Point mutations in a minibinder against a YcgL domain-containing protein

The target is a YcgL domain-containing protein from Gammaproteobacteria, or possibly one domain of it: MSTAVVKCRVLRCARQDEMYIYLRDDLSEDDIPEALRKRTGRLEEVMQLELSAARKLARVNVLDVMQKLESDGVFLQMPPDGRINAPLHFGD

The starting design is a helical minibinder of 77 residues: SLARIFRDAENGEYFLLGERLKAEIRRKGTRNRRFIREALRRLERFIEKAKREQDPEAAGQGIKVFIALARHYRRLQ

In silico complex, binder last:
């Protein structure tokens, strides 16, 4: 399988800020292992994304993500150390 | 202002977008439907721009804020 471009979808964890799942384009949410879904909870799609060696991701090495997607189909991006997940509410 | 809040977010400070917007909405009134609707429009533009630039973390932050603000907006009478 070529590693030049990997197409994926990025999903955010509804209850955990800055935690993301990258899911290889040929897979669905049902293909995510149950143990991993228990860690993330409910997922919400953010966007489709094409990864290549030339792309820079803010917090992760793109080559590591591409390798994981090719081998396992799923990559979990954890939030930065020290971040506290605080709910965002408007109004009172 | 909304313009400043979103300019800063587009320049990389998107982690602060939700809290800055919350503070601004509290200043303008949490039941100010017109202002909140404008904020939602700007959130949509921010998300679209982040997607065009293939920036999933900025898009994800925008979506988080949008969902929370849209929920509040729908509850206003």
């Amino acid at each position: 399988m070529s590693t030049a471009v990997v197409k994926c979808r990025v999903l955010r964890c509804a209850r955990q800020d800055e935690m993301y799942i990258y899911l290889r384009d040929d897979l669905s949410e049902d293909d995510i292992p149950e143990a991993l879904r228990k860690r993330t909870g409910r997922l919400e799609e953010v966007m489709q994304l094409e990864l290549s060696a030339a792309r820079k991701l803010a917090r992760v090495n793109v080559l590591d993500v591409m390798q994981k997607l090719e081998s396992d189909g799923v990559f979990l991006q954890m939030p930065p150390d020290g971040r506290i997940n605080a709910p965002l509410h408007f109004g009172d | 202002s909304l313009a400043r809040i979103f300019r800063d977010a587009e320049n990389g400070e998107y982690f602060l977008l939700g809290e800055r917007l919350k503070a601004e909405i509290r200043r303008k009134g949490t039941r100010n439907r017109r202002f909140i609707r404008e904020a939602l429009r700007r959130l949509e533009r921010f998300i679209e721009k982040a997607k065009r630039e293939q920036d999933p973390e900025a898009a994800g932050q925008g979506i988080k804020v949008f969902i929370a603000l849209a929920r509040h907006y729908r509850r206003l009478q």

The site spans the target's strands and nearby loops. Binder Pro56, at the beginning of helix 4, sits on a hydrophobic patch formed by target Val10, Met47 and Leu49. That helix passes the target's charged Arg59, Asp17 and Arg12, then joins binder helix 2 around target Phe90. All structures and outcomes here reflect a computed view of the interface, and none is a laboratory measurement.

Each round makes one mutation in the parent sequence, meaning the best design so far, and is compared with it. Mutations always refer to binder residues.

1. Is the Glu57Lys variant predicted to bind the target worse? Yes, worse. In helix 4, Glu57 lies against target Tyr20, forms a salt bridge with Arg59 and hydrogen bonds to Gln77. Lysine still touches the target's Tyr20 and Gln77 and bonds to the backbone of Ala58, but it brings a positive charge close to Arg59. Binder Lys51 also loses its hydrogen bond to the backbone of target Val46. Charge repulsion is a plausible cause of the decline, and Glu57 stays.

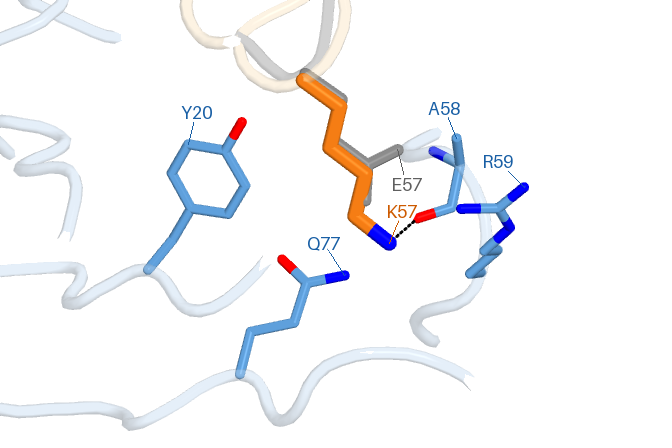
Glu57Lys is shown with the old side chain in gray, the new one in orange, and target Tyr20, Ala58, Arg59 and Gln77 in blue. Only one of the repeated predictions is pictured each time, with dashes for its possible hydrogen bonds; the description keeps to bonds found in a majority of the models.

2. With Asp55Lys, is the binder expected to become less sticky toward the target? No, it is expected to become stickier. Either side chain at this loop position only grazes target Met47, so direct contact does not explain the gain. Nearby, binder Pro56 now reaches target Leu57, while binder Glu57 gives up its salt bridge with target Arg59 and settles against Ala58, bonding to its backbone. The mutation may act by changing how the beginning of helix 4 is seated. Lys55 enters the parent sequence.

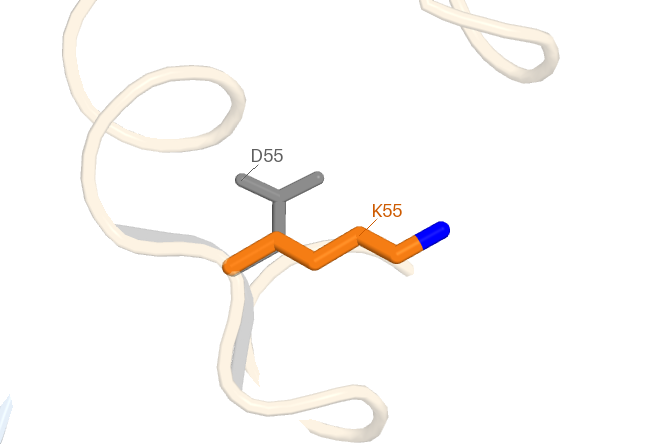
Asp55Lys is shown with no target residue close enough to be drawn.

3. What does Arg75Ile do to the predicted strength of the complex? Nothing notable. Near the end of helix 4, neither arginine nor isoleucine keeps a lasting contact with the target, so the added hydrophobic surface apparently has nothing to bury itself against. The parent sequence keeps Arg75.

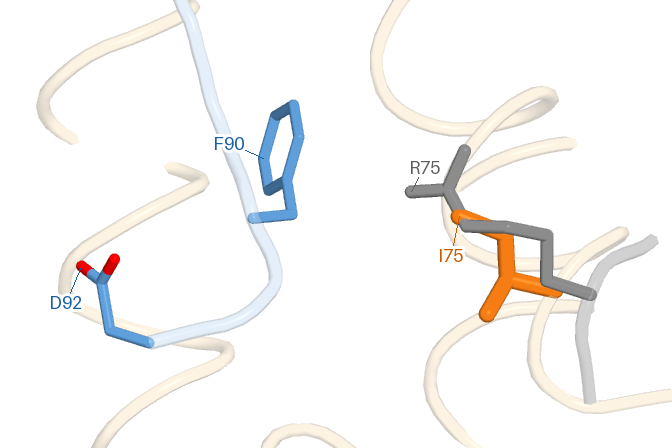
Arg75Ile is shown with target Phe90 and Asp92.

4. Is the Lys64Phe variant expected to bind the target worse? Yes, far worse. Lys64, in the middle of helix 4, rests against target Asp17 and forms a salt bridge with it. With phenylalanine, the binder cannot be placed reliably on the target, so no new contacts can be described. A bulky, uncharged ring cannot replace that ion pair, which probably contributes to the large drop. Lys64 is retained.

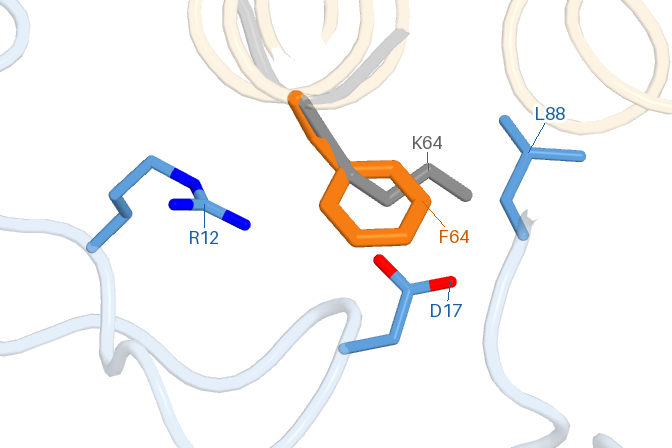
Lys64Phe is shown laid onto the earlier design's pose, with target Arg12, Asp17 and Leu88.

5. Does Gln54Glu make the modelled binder less sticky? No, about equally sticky. Both residues at this loop position lean on target Leu49 and Arg55, and glutamine's hydrogen bond to Arg55 becomes a salt bridge. Binder Glu57 also gains contact with target Arg59. Exchanging one polar link for another may yield little because a charged group costs more to strip of water. Gln54 stays.

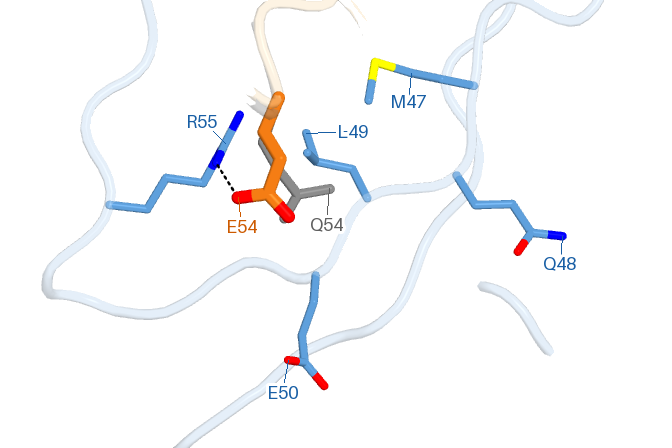
Gln54Glu is shown with target Met47, Gln48, Leu49, Glu50 and Arg55.

6. What does Ala3Glu do to the computed strength of the complex? It leaves it much the same. Position 3 is in helix 1 and makes no sustained target contact before or after the mutation, so the new charge has no evident partner across the interface. The mutation is set aside.

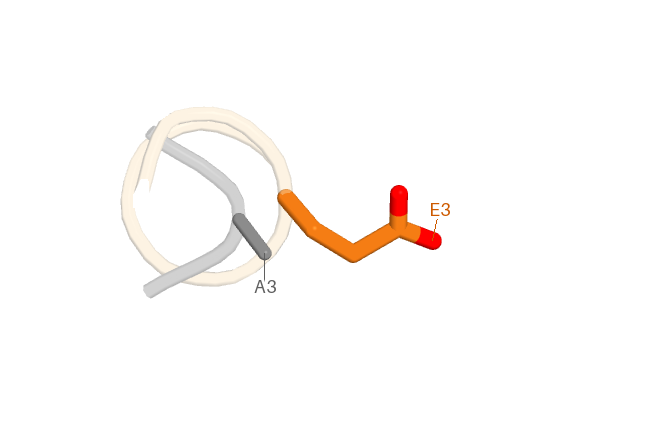
Ala3Glu is shown without target residues, as none lies near enough.

7. Is the Leu21Val variant predicted to bind worse? No, about equally. Leu21 in helix 2 presses against target Phe90, and the smaller valine does too. Other binder residues also surround that ring, which may be why a shorter hydrophobic side chain is enough. The parent sequence keeps Leu21.

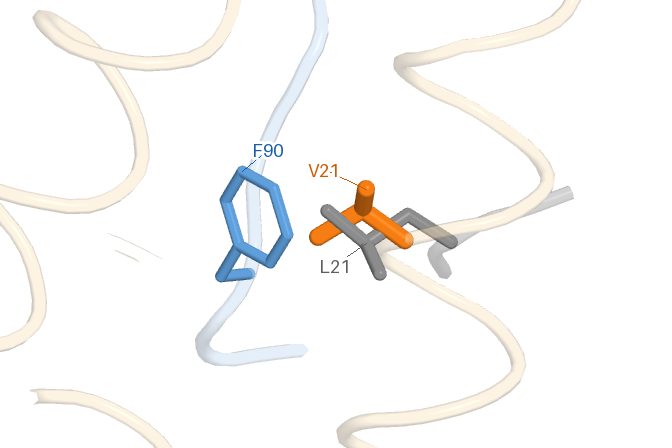
Leu21Val is shown beside target Phe90.

8. With Phe15Val, is the binder expected to become less sticky? No, there is little difference. Phe15 in helix 2 lies against target Arg83, whereas valine only brushes that residue and target Glu18. Since losing the ring costs so little, its contact probably contributes little to the interface. Valine is not carried forward.

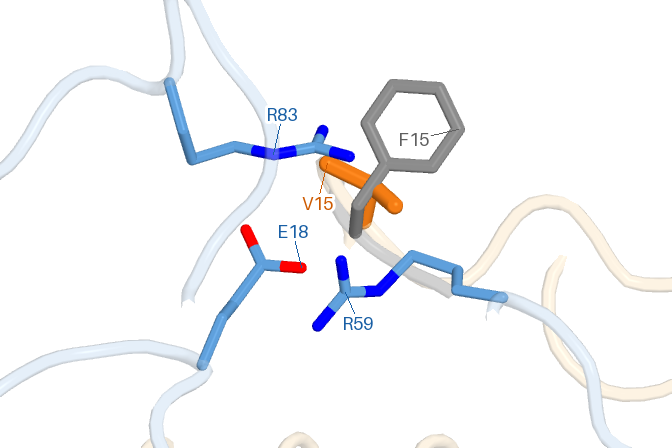
Phe15Val is shown with target Glu18, Arg59 and Arg83.

9. How does Glu19His affect the predicted strength of the complex? Hardly at all. Glu19 in helix 2 makes only glancing contact with target Leu88, and histidine has no consistent partner on the target. There seems to be little to lose here, and the parent sequence is unchanged.

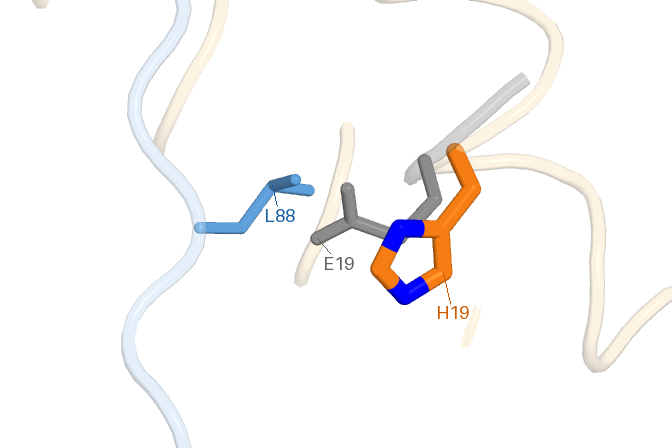
Glu19His is shown with target Leu88.

10. Is the Ile67His variant expected to bind the target worse? No, better. Ile67 in helix 4 only skims target Arg12 and Glu44, charged residues with which a hydrocarbon side chain cannot hydrogen bond. Histidine sits against Glu44 and does form such a bond, for which its ring nitrogens are well suited. Giving that carboxylate a polar partner is the likely source of the gain. His67 joins Lys55 in the parent sequence.

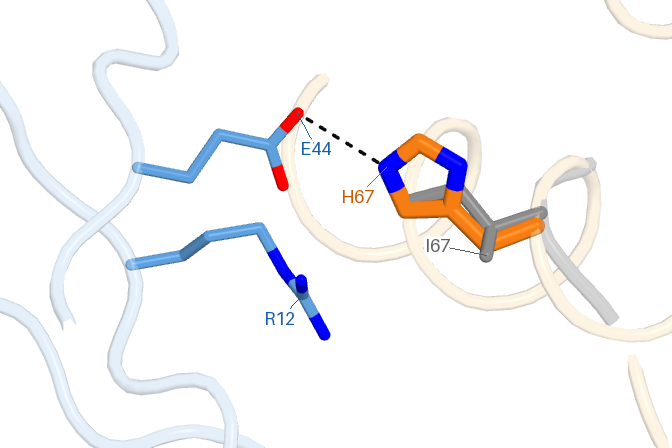
Ile67His is shown with target Arg12 and Glu44.

11. Does Glu53Tyr leave the modelled binder less sticky toward the target? No, about as sticky as before. At the end of helix 3, glutamate and tyrosine alike scarcely reach target Arg55. Neither the negative charge nor the aromatic ring appears to engage it usefully, and Glu53 stays.

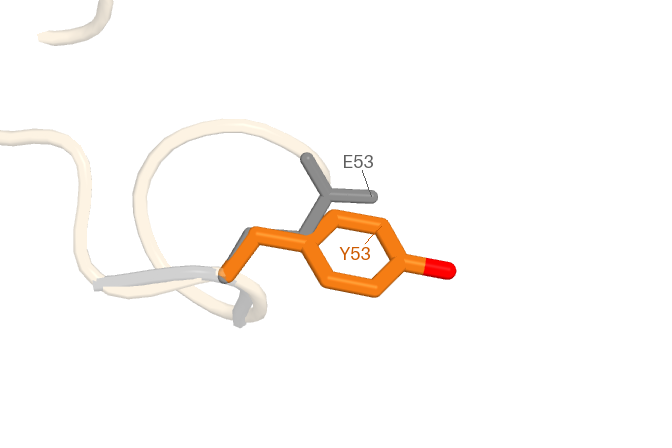
Glu53Tyr is shown with no target residue within drawing distance.

12. What does Arg75Met do to the computed strength of the complex? Nothing of note. In the current parent sequence, Arg75 has a marginal contact with target Phe90, while methionine holds no steady contact. Elsewhere, binder Lys22 gains a hydrogen bond to the backbone of target His89, with no clear overall benefit. As with isoleucine, this end of helix 4 seems tolerant of change. Arg75 remains.

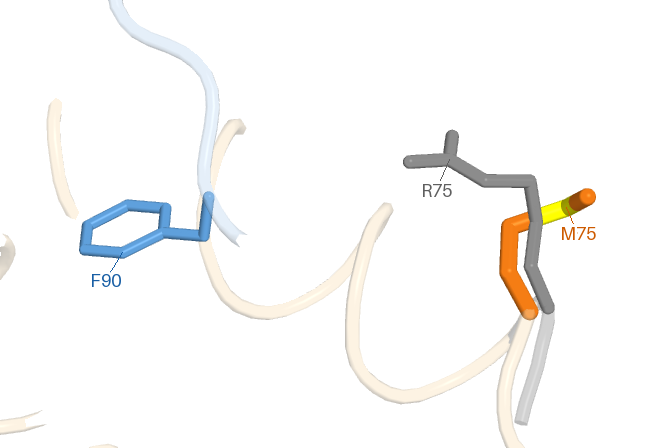
Arg75Met is shown with target Phe90.

13. Is the Pro56Tyr variant predicted to bind worse? Yes, far worse. Pro56 nestles among target Val10, Met47, Leu49 and Leu57. Tyrosine keeps those neighbours and adds hydrogen bonds to target Tyr22 and Gln77, so its own contacts do not explain the drop. Around it, however, binder Lys51 loses its bond to the backbone of target Val46, and binder Gln54 comes away from target Leu49. Binder Glu57 loses its bond to the backbone of target Ala58, though it gains contact with Tyr20 and a salt bridge with Arg59. The large ring may unseat this segment, and proline's rigidity may also help shape the first turn of helix 4. Pro56 is kept.

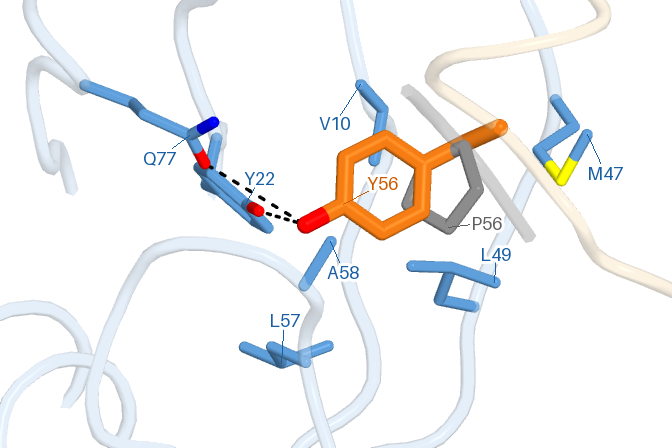
Pro56Tyr is shown with target Val10, Tyr22, Met47, Leu49, Leu57, Ala58 and Gln77.

14. With Phe15Arg, is the binder expected to become less sticky? No, stickier. In this parent sequence, Phe15 rests on target Arg59. Arginine instead forms a salt bridge with target Glu18, although it comes close to the target's positive Arg59 and Arg83. Binder Lys22 also gains its bond to the backbone of target His89, while the backbone of binder Glu57 loses one to target Tyr20. The salt bridge, which neither phenylalanine nor valine can offer, seems to outweigh the repulsion. Arg15 enters the parent sequence.

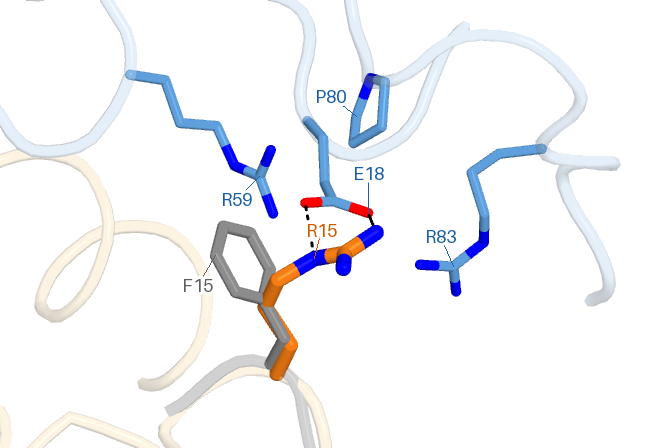
Phe15Arg is shown with target Glu18, Arg59, Pro80 and Arg83.

15. What does Ile25Leu do to the predicted strength of the complex? Very little. Both residues contact target Phe90 from helix 2. They are hydrophobic and equal in size, and the difference in branching appears not to matter against this ring. Ile25 stays.

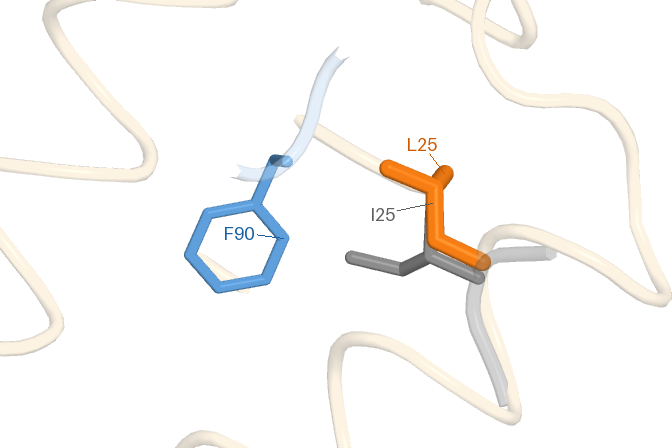
Ile25Leu is shown beside target Phe90.

16. Is the Arg15Lys variant expected to bind the target worse? Yes, worse. Lysine keeps the positive charge but loses the salt bridge, making only faint contact with target Glu18 and Pro80. The backbone of binder Glu57 regains its bond to target Tyr20, which does not make up the difference. Arginine's longer reach and broad guanidinium group probably let it engage Glu18 where lysine falls short. Arg15 is retained.

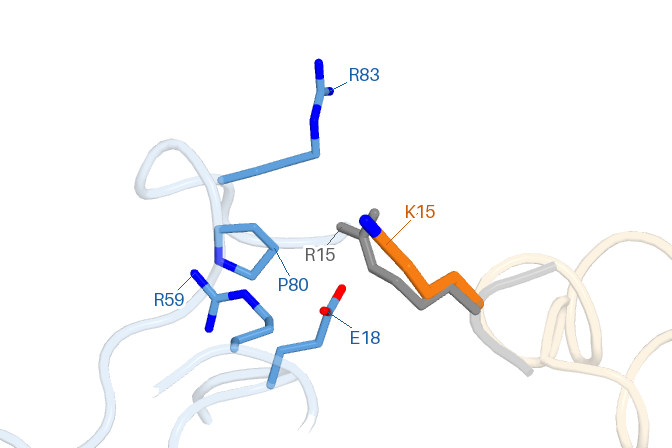
Arg15Lys is shown with target Glu18, Arg59, Pro80 and Arg83.

The best design overall carries Asp55Lys, Ile67His and Phe15Arg. It is predicted to bind far better than the starting design, and its interface is modelled with confidence.

Its sequence is: SLARIFRDAENGEYRLLGERLKAEIRRKGTRNRRFIREALRRLERFIEKAKREQKPEAAGQGIKVFHALARHYRRLQ

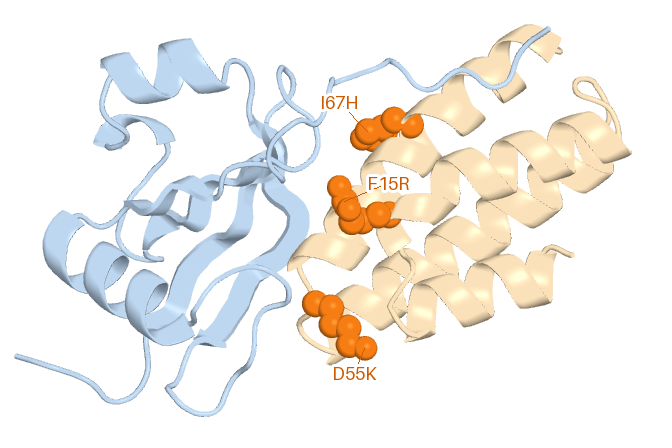
The whole final complex is shown with the target in pale blue, the binder in pale orange, and side chains that differ from the start as orange spheres.

What does this target want from a binder? The predictions favor a compact proline at binder position 56, on the target's hydrophobic patch, and a lysine at 64, paired with target Asp17. They also favor partners for the target's other acidic residues: histidine at 67 for Glu44, and arginine rather than lysine at 15 for Glu18. Glutamate is preferred to lysine at 57, and lysine to aspartate at 55, the latter apparently through its effect on neighbouring residues.

Around target Phe90, the favored design supplies a largely hydrophobic cradle of binder Leu21, Lys22, Ile25, Val65, Ala68, Leu69 and His72, with conservative swaps tolerated at 21 and 25. The mutations tried at 3, 19, 53, 54 and 75 make little difference. The predictions argue against a positive charge at 57 beside target Arg59, and most strongly against the aromatic replacements tried at 56 and 64, even when, as at 56, the larger side chain adds contacts of its own.